Target, a histidine kinase from Betaproteobacteria (possibly a single domain): MRVLYIDDDRINSLLFVEACRFAGGVETETAASGAEAMEVVQRWRPDLLVVDLHLPDTNGYALLPALRAQLQAPTLPAFLCTADETALVAGPAQEAGFDGCWSKPVDLQSILAELARRSGHSGLDRN

Starting nanobody, numbered sequentially along the chain: DVQLQASGGGSVQAGGSLRLSCVASQNGIENYAMGWYRQVPGSQRERVALIAGGITFYAGSVEGRFTISRDNAKNSIYLQMNNLKPEDSAVYYCRATRSRSYWGQGTQVTVSS

In silico complex, binder last:
């Protein structure tokens, strides 16, 4: 499974990459901006997106449909990641097409559980 | 639903310029991926330009010649088309995308040699 993690915070990005490396079976790429994310998807096709709401050059609500359009993948699984309270952003996230949202700092166990559920290896139980 | 009204098409000689406009029925277009697409009869629509927040993306065939922009106060996007070529002749459509996509009516651009 390939995951693109989009967050301008280097520490969050490193923590996510390390979590995926520890879990195994997850190949990761990161982007620190919307422009970088658009460049990455030209050369690397993700199976799942994790998108920060606030980026230096765009917002996650506008970025998600742009990435899906670039990939020609209108239902590509995507999760919003934000420092805002998730209850306040859940509605807007759903309207933008996100499959869920997570508060920062991201709960590692919740990420790994969701990635395992979407891996297509339904016979594997990691928990 | 978002309704989109495209305008500004027309006929121009090669090397000329046109500016397309697209007005949205809803506020908050900065939270959409907005774009321009074009279609020649018998072909699929192709993306020409995209704007999402402060980022833009262009098809290679138009890069350096076309500029997409957004005016949030007017709920509008624009496509400035410079140094037009006969191969730019097409019906141009604007698109707004969040969880669903919405399309404007086409506007014809014709570039003669």
């Amino acid at each position: 499974m390939r995951v693109l993690y989009i967050d301008d915070d280097r520490i969050n990005s490193l923590l996510f990459v390390e979590a995926c490396r520890f879990a195994g079976g997850v190949e990761t790429e990161t982007a620190a901006s919307g422009a970088e994310a658009m460049e990455v998807v030209q050369r690397w096709r993700p199976d799942l997106l994790v998108v920060d709401l606030h980026l230096p050059d765009t917002n996650g609500y506008a970025l998600l449909p742009a990435l899906r359009a670039q990939l020609q993948a209108p239902t590509l699984p995507a999760f919003l990641c934000t420092a805002d309270e998730t209850a306040l952003v859940a509605g807007p996230a759903q309207e933008a097409g996100f499959d869920g949202c997570w508060s920062k700092p991201v709960d590692l166990q919740s990420i790994l559980a969701e990635l395992a559920r979407r891996s297509g290896h339904s016979g594997l139980d990691r928990n | 639903d978002v309704q989109l009204q495209a305008s500004g098409g027309g006929s121009v000689q090669a090397g000329g310029s046109l500016r397309l406009s697209c007005v949205a029925s809803q506020n908050g277009i900065e939270n959409y991926a907005m774009g321009w697409y074009r279609q020649v009869p018998g072909s699929q629509r192709e993306r020409v330009a995209l704007i999402a927040g402060g980022i833009t993306f262009y098809a290679g065939s138009v890069e350096g010649r076309f500029t997409i922009s957004r005016d949030n106060a007017k709920n509008s996007i624009y496509l400035q088309m410079n140094n037009l070529k006969p191969e730019d002749s097409a019906v141009y459509y604007c698109r707004a995308t969040r969880s669903r996509s919405y399309w404007g009516q086409g506007t014809q651009v014709t570039v003669s040699s």

The site comprised the target's Asp57–Asn59 loop, Gly97, and helical surfaces around Gly34–Met38, Tyr61–Gln70 and Gln94–Ala96. The binder's CDR1 lay against target Tyr61, Pro65 and Ala66, CDR2 spanned the loop and the Met38 helix, and CDR3 reached Glu95. All structures and outcomes here came from prediction, and real binding may differ.

The first candidate, Thr97Asp in CDR3, brought a large predicted gain over the starting design and became the baseline. Threonine had packed against target Pro65, whereas aspartate only grazed it. The contacts did not explain the benefit of the added charge.

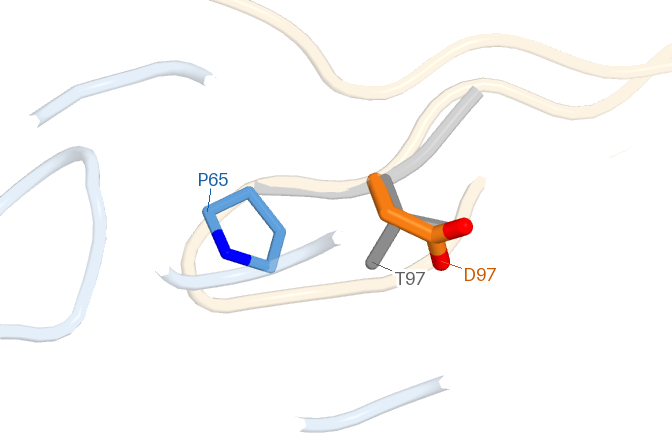
Thr97Asp beside target Pro65, with the old side chain gray, the new one orange and target residues blue. Here and below, any dashes link polar atoms that lie close in one sampled model; the discussion ignores those that don't recur across predictions.

Asn31Leu + Ala52Ile was predicted to be very harmful. In CDR1, Asn31 had hydrogen-bonded to target Asn59 and rested on Tyr61. In CDR2, Ala52 had sat against target Ala62, with a backbone hydrogen bond to Thr58. The candidate could not be placed reliably, perhaps because leucine lacked the amide or isoleucine needed more room.

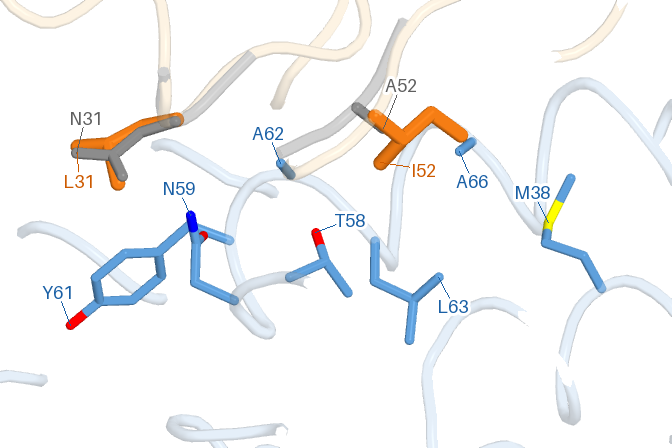
Asn31Leu + Ala52Ile overlaid on the baseline pose, near target Thr58, Asn59, Tyr61 and Ala62.

With Asn31Ser + Ile55Gln, predicted affinity fell sharply, and the binding position became uncertain. Serine may have been too short to replace Asn31 against target Asn59 and Tyr61. Glutamine put a polar group where CDR2's Ile55 had covered target Gly34, Ala35 and Asp57, a partly nonpolar patch. Either could have been responsible.

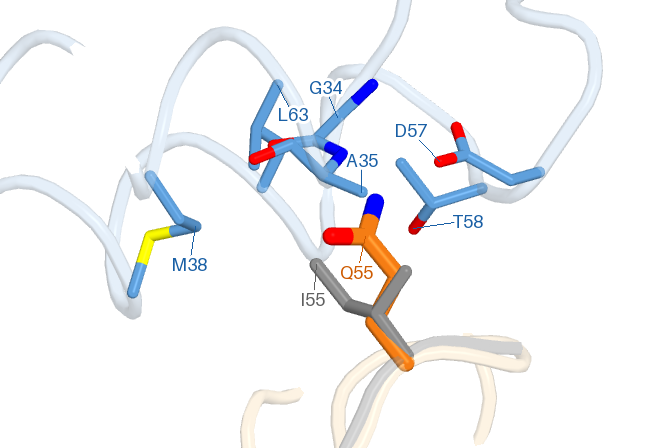
Ile55Gln overlaid on the baseline pose, near target Gly34, Ala35 and Asp57.

Glu30Ile + Ser99Arg was expected to help, and both changes entered the baseline. CDR1 position 30 kept its backbone hydrogen bond to target Asn59. In CDR3, Ser99 had bonded to the backbone of target Glu95, while arginine bonded to that of Gln94 and lay against Gly97. Binder Asn31 also gained a backbone bond with target Ala62. Arginine's reach may have helped, but neither change was tested alone.

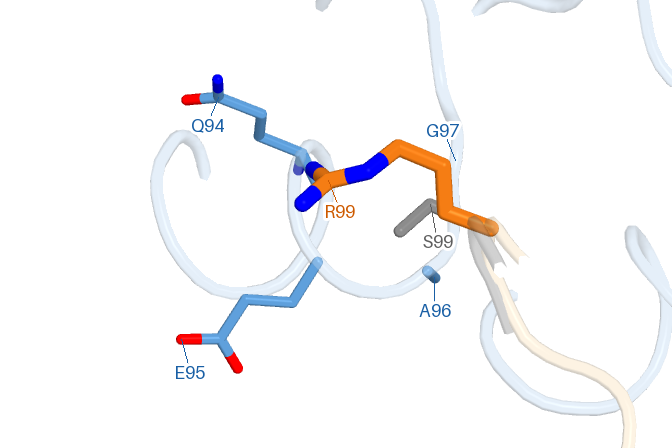
Ser99Arg with target Gln94, Glu95, Ala96 and Gly97.

Gly54Arg in CDR2 was predicted to be harmless but no improvement, so the baseline stayed. Arginine preserved the backbone bond with target Asp57, packed against that residue and added a hydrogen bond to the Pro56 backbone. Binder Ile55 lost its contact with target Thr58, possibly offsetting these additions.

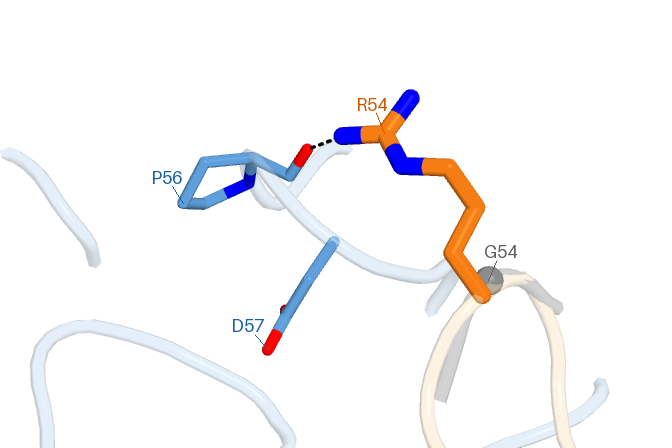
Gly54Arg with target Pro56 and Asp57.

Asn31Gly + Arg98Gly made binding much less likely, by the model, and left no dependable pose. It removed the side chains that had rested on target Tyr61 and, from CDR3, on Glu95. Two glycines may also have loosened the loops.

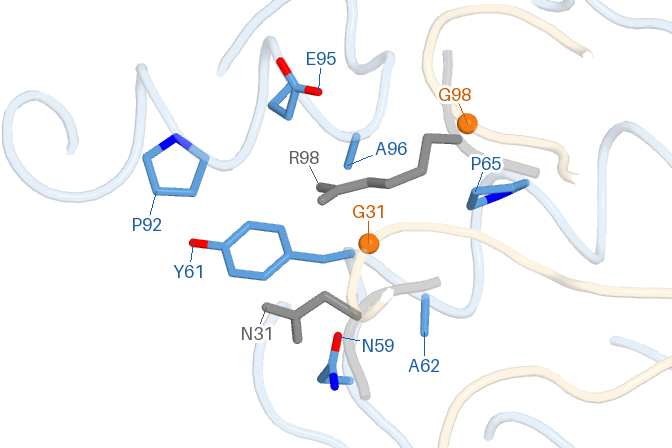
Asn31Gly + Arg98Gly near target Tyr61, Ala62 and Glu95.

Ala52Leu + Phe57Trp gave a large predicted loss. Both changes enlarged CDR2 side chains already touching the target, Ala52 at Ala62 and Phe57 at Met38. No convincing complex emerged. Crowding was a plausible cause, since both larger residues tried at position 52 fared badly, though each had a companion change.

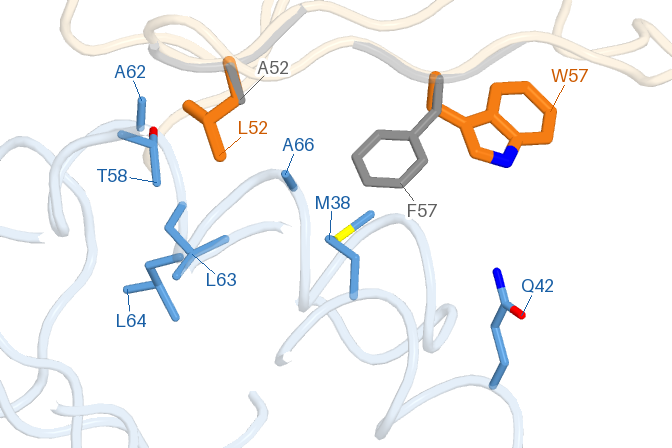
Ala52Leu + Phe57Trp overlaid on the baseline pose, near target Met38, Thr58 and Ala62.

Phe57Tyr + Asp97Asn was expected to hurt badly, and its pose was unresolved. Tyrosine added a hydroxyl to the ring against target Met38. Asparagine removed the charge from a residue that had only brushed target Pro65 and Ala69. Together with the earlier threonine result, this suggested that the charge mattered, although tyrosine could also have caused the loss.

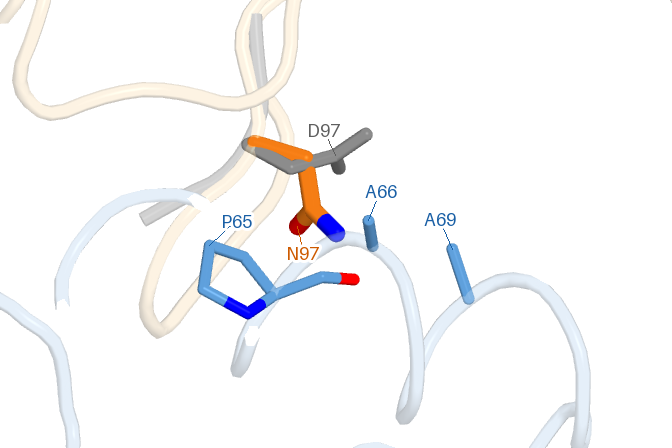
Asp97Asn overlaid on the baseline pose, near target Pro65, Ala66 and Ala69.

Predicted affinity decreased steeply with Asn31Lys + Gly53Arg, for which the model settled on no pose. Asn31 had contacted target Tyr61 and Ala62, and CDR2's Gly53 had skimmed Asp57, Thr58 and Ala62. Two long, positive side chains may not have fitted so close to the target.

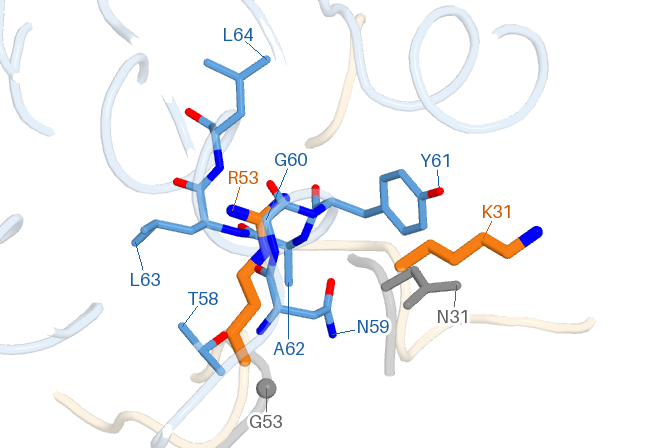
Asn31Lys + Gly53Arg overlaid on the baseline pose, near target Thr58, Asn59, Tyr61 and Ala62.

Arg99Leu was predicted to be strongly harmful. Leucine still touched target Gly97, but the bond to the Gln94 backbone gave way to a backbone bond with Glu95. Elsewhere, binder Leu50 gained contact with target Ala66 and Ile55 lost Thr58. A side chain unable to hydrogen-bond may have suited this stretch of accessible backbone poorly.

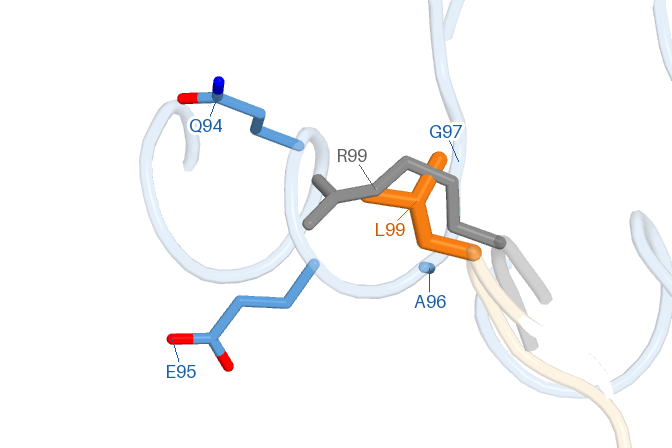
Arg99Leu with target Gln94, Glu95 and Gly97.

Arg95Ile in CDR3 produced a large predicted loss and no trustworthy pose. Arginine had made only marginal contact with target Ala69, too little to account for the result. It may instead have supported the loop's shape or charge balance.

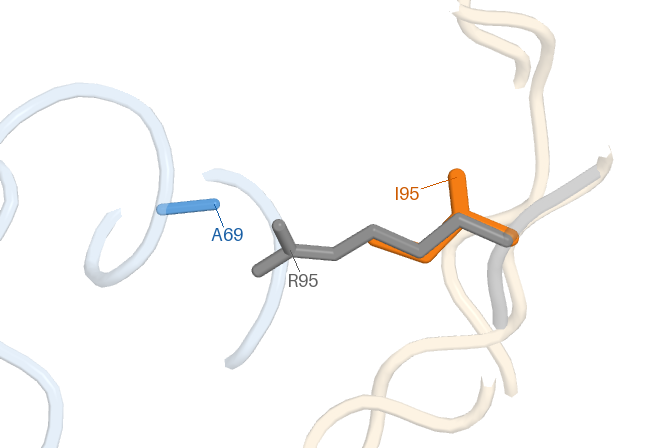
Arg95Ile overlaid on the baseline pose, near target Ala69.

Ile55Leu + Phe57Ile increased predicted affinity, and the pair joined the baseline. Leu55 still covered target Gly34 and Ala35, but exchanged packing against Asp57 and Thr58 for a backbone bond with Asp57. Binder Ile57 retained the contact with target Met38, so an aromatic ring was not required. These aliphatic shapes may have seated CDR2 better, though their separate contributions were unknown.

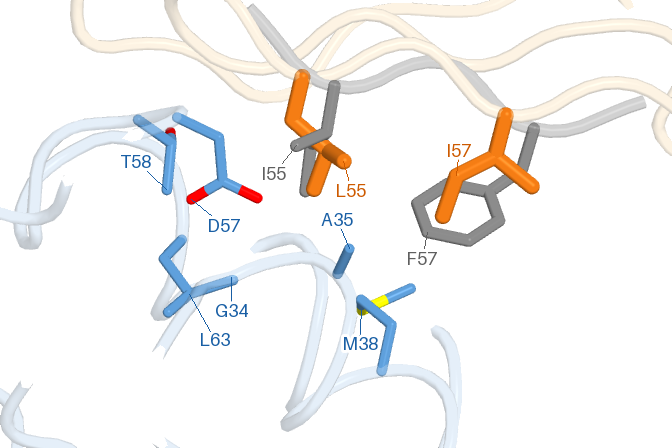
Ile55Leu + Phe57Ile with target Gly34, Ala35, Met38 and Asp57.

Gly54Tyr + Arg99Gln was predicted to be neutral and was not carried forward. Tyr54 kept the backbone bond with target Asp57, again suggesting room for a large side chain. Gln99 lay against target Gly97, as arginine had in this baseline. Given the leucine result, polarity seemed more important at position 99 than positive charge.

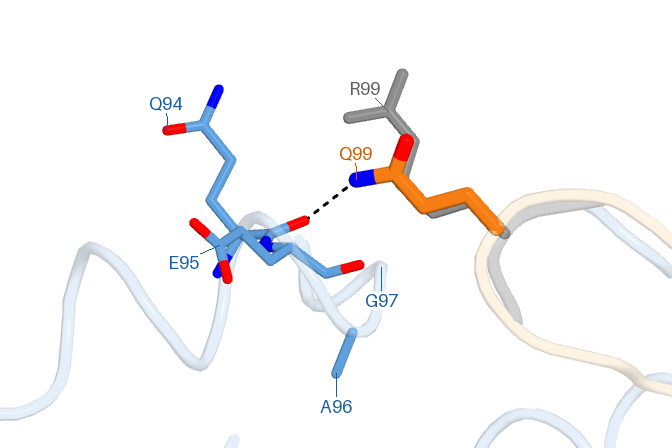
Arg99Gln with target Gln94, Glu95 and Gly97.

Gly53Asp was expected to hurt severely, leaving the complex ill-defined. Glycine had lightly touched target Asp57, Thr58, Asn59 and Ala62. Since arginine had also fared badly here, albeit in a pair, limited space or a need for glycine's backbone flexibility seemed likelier than charge repulsion alone.

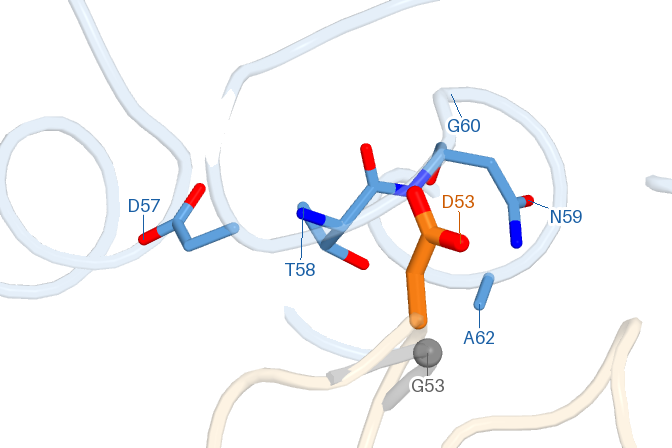
Gly53Asp overlaid on the baseline pose, near target Asp57, Thr58, Asn59 and Ala62.

Ile30Phe + Tyr32Arg left the binder far less likely to bind, by the model, with no clear placement. Ile30 had made a backbone bond to target Asn59, and Tyr32 had just reached Ala62. These sparse contacts offered little explanation, though the changes may have reshaped CDR1.

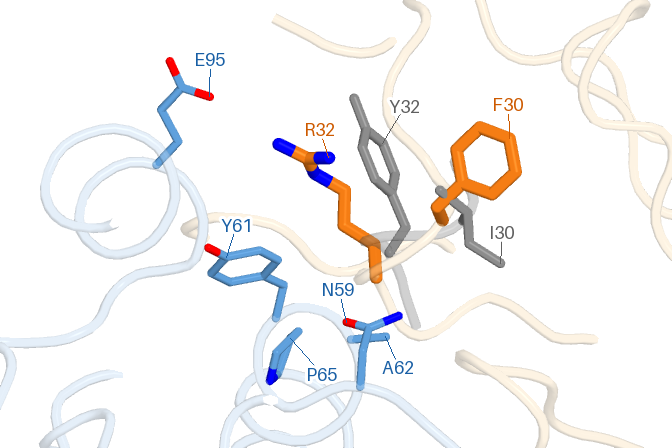
Ile30Phe + Tyr32Arg overlaid on the baseline pose, near target Asn59, Tyr61 and Ala62.

Ile57Glu + Arg98Leu led to a heavy predicted loss and an uncertain pose. Glutamate put a charge against nonpolar target Met38. Leucine replaced an arginine that had grazed target Pro65 and Ala96, removing a positive charge near Glu95. Either change could have been costly.

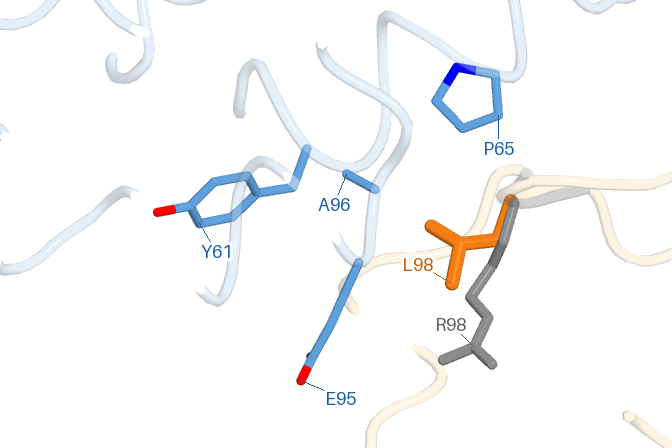
Arg98Leu overlaid on the baseline pose, near target Pro65, Glu95 and Ala96.

The best design carried Glu30Ile + Ile55Leu + Phe57Ile + Thr97Asp + Ser99Arg. It had a confidently modelled interface and a large predicted gain over the start.

Final sequence: DVQLQASGGGSVQAGGSLRLSCVASQNGIINYAMGWYRQVPGSQRERVALIAGGLTIYAGSVEGRFTISRDNAKNSIYLQMNNLKPEDSAVYYCRADRRRSYWGQGTQVTVSS

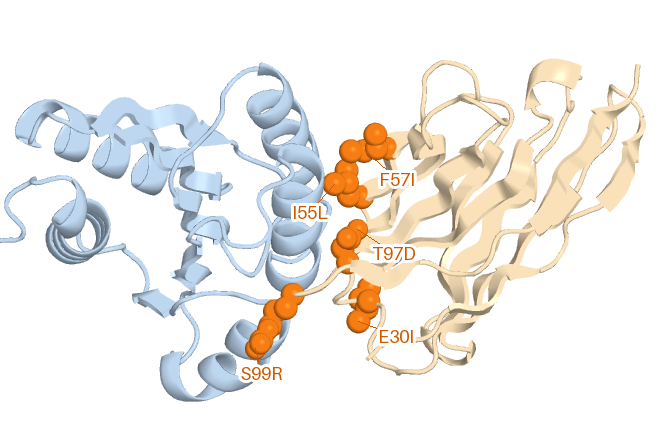
The final complex, with the target pale blue, the binder pale orange and side chains differing from the start as orange spheres.

Overall, the predictions favored a CDR2 held to the target's Asp57–Thr58 loop by backbone bonds from positions 52, 54 and 55. They favored small residues at 52 and 53, and aliphatic ones at 55 and 57 against target Gly34, Ala35 and Met38, while 54 tolerated bulk. In CDR3 they favored aspartate at 97 beside target Pro65, and arginine or glutamine at 99 against target Gly97. Binder Ile30 and Asn31 met target Asn59 and Tyr61. Binder Ala33, Leu50 and framework Arg47, never varied, completed the interface at target Pro65, Ala66 and Gln70.

The clearest changes to avoid were Gly53Asp, Arg95Ile and Arg99Leu, each a large predicted loss by itself. Evidence from paired changes also argued, less firmly, against replacing binder Asn31, Tyr32 or Arg98, enlarging Ala52, or making positions 55 and 57 polar.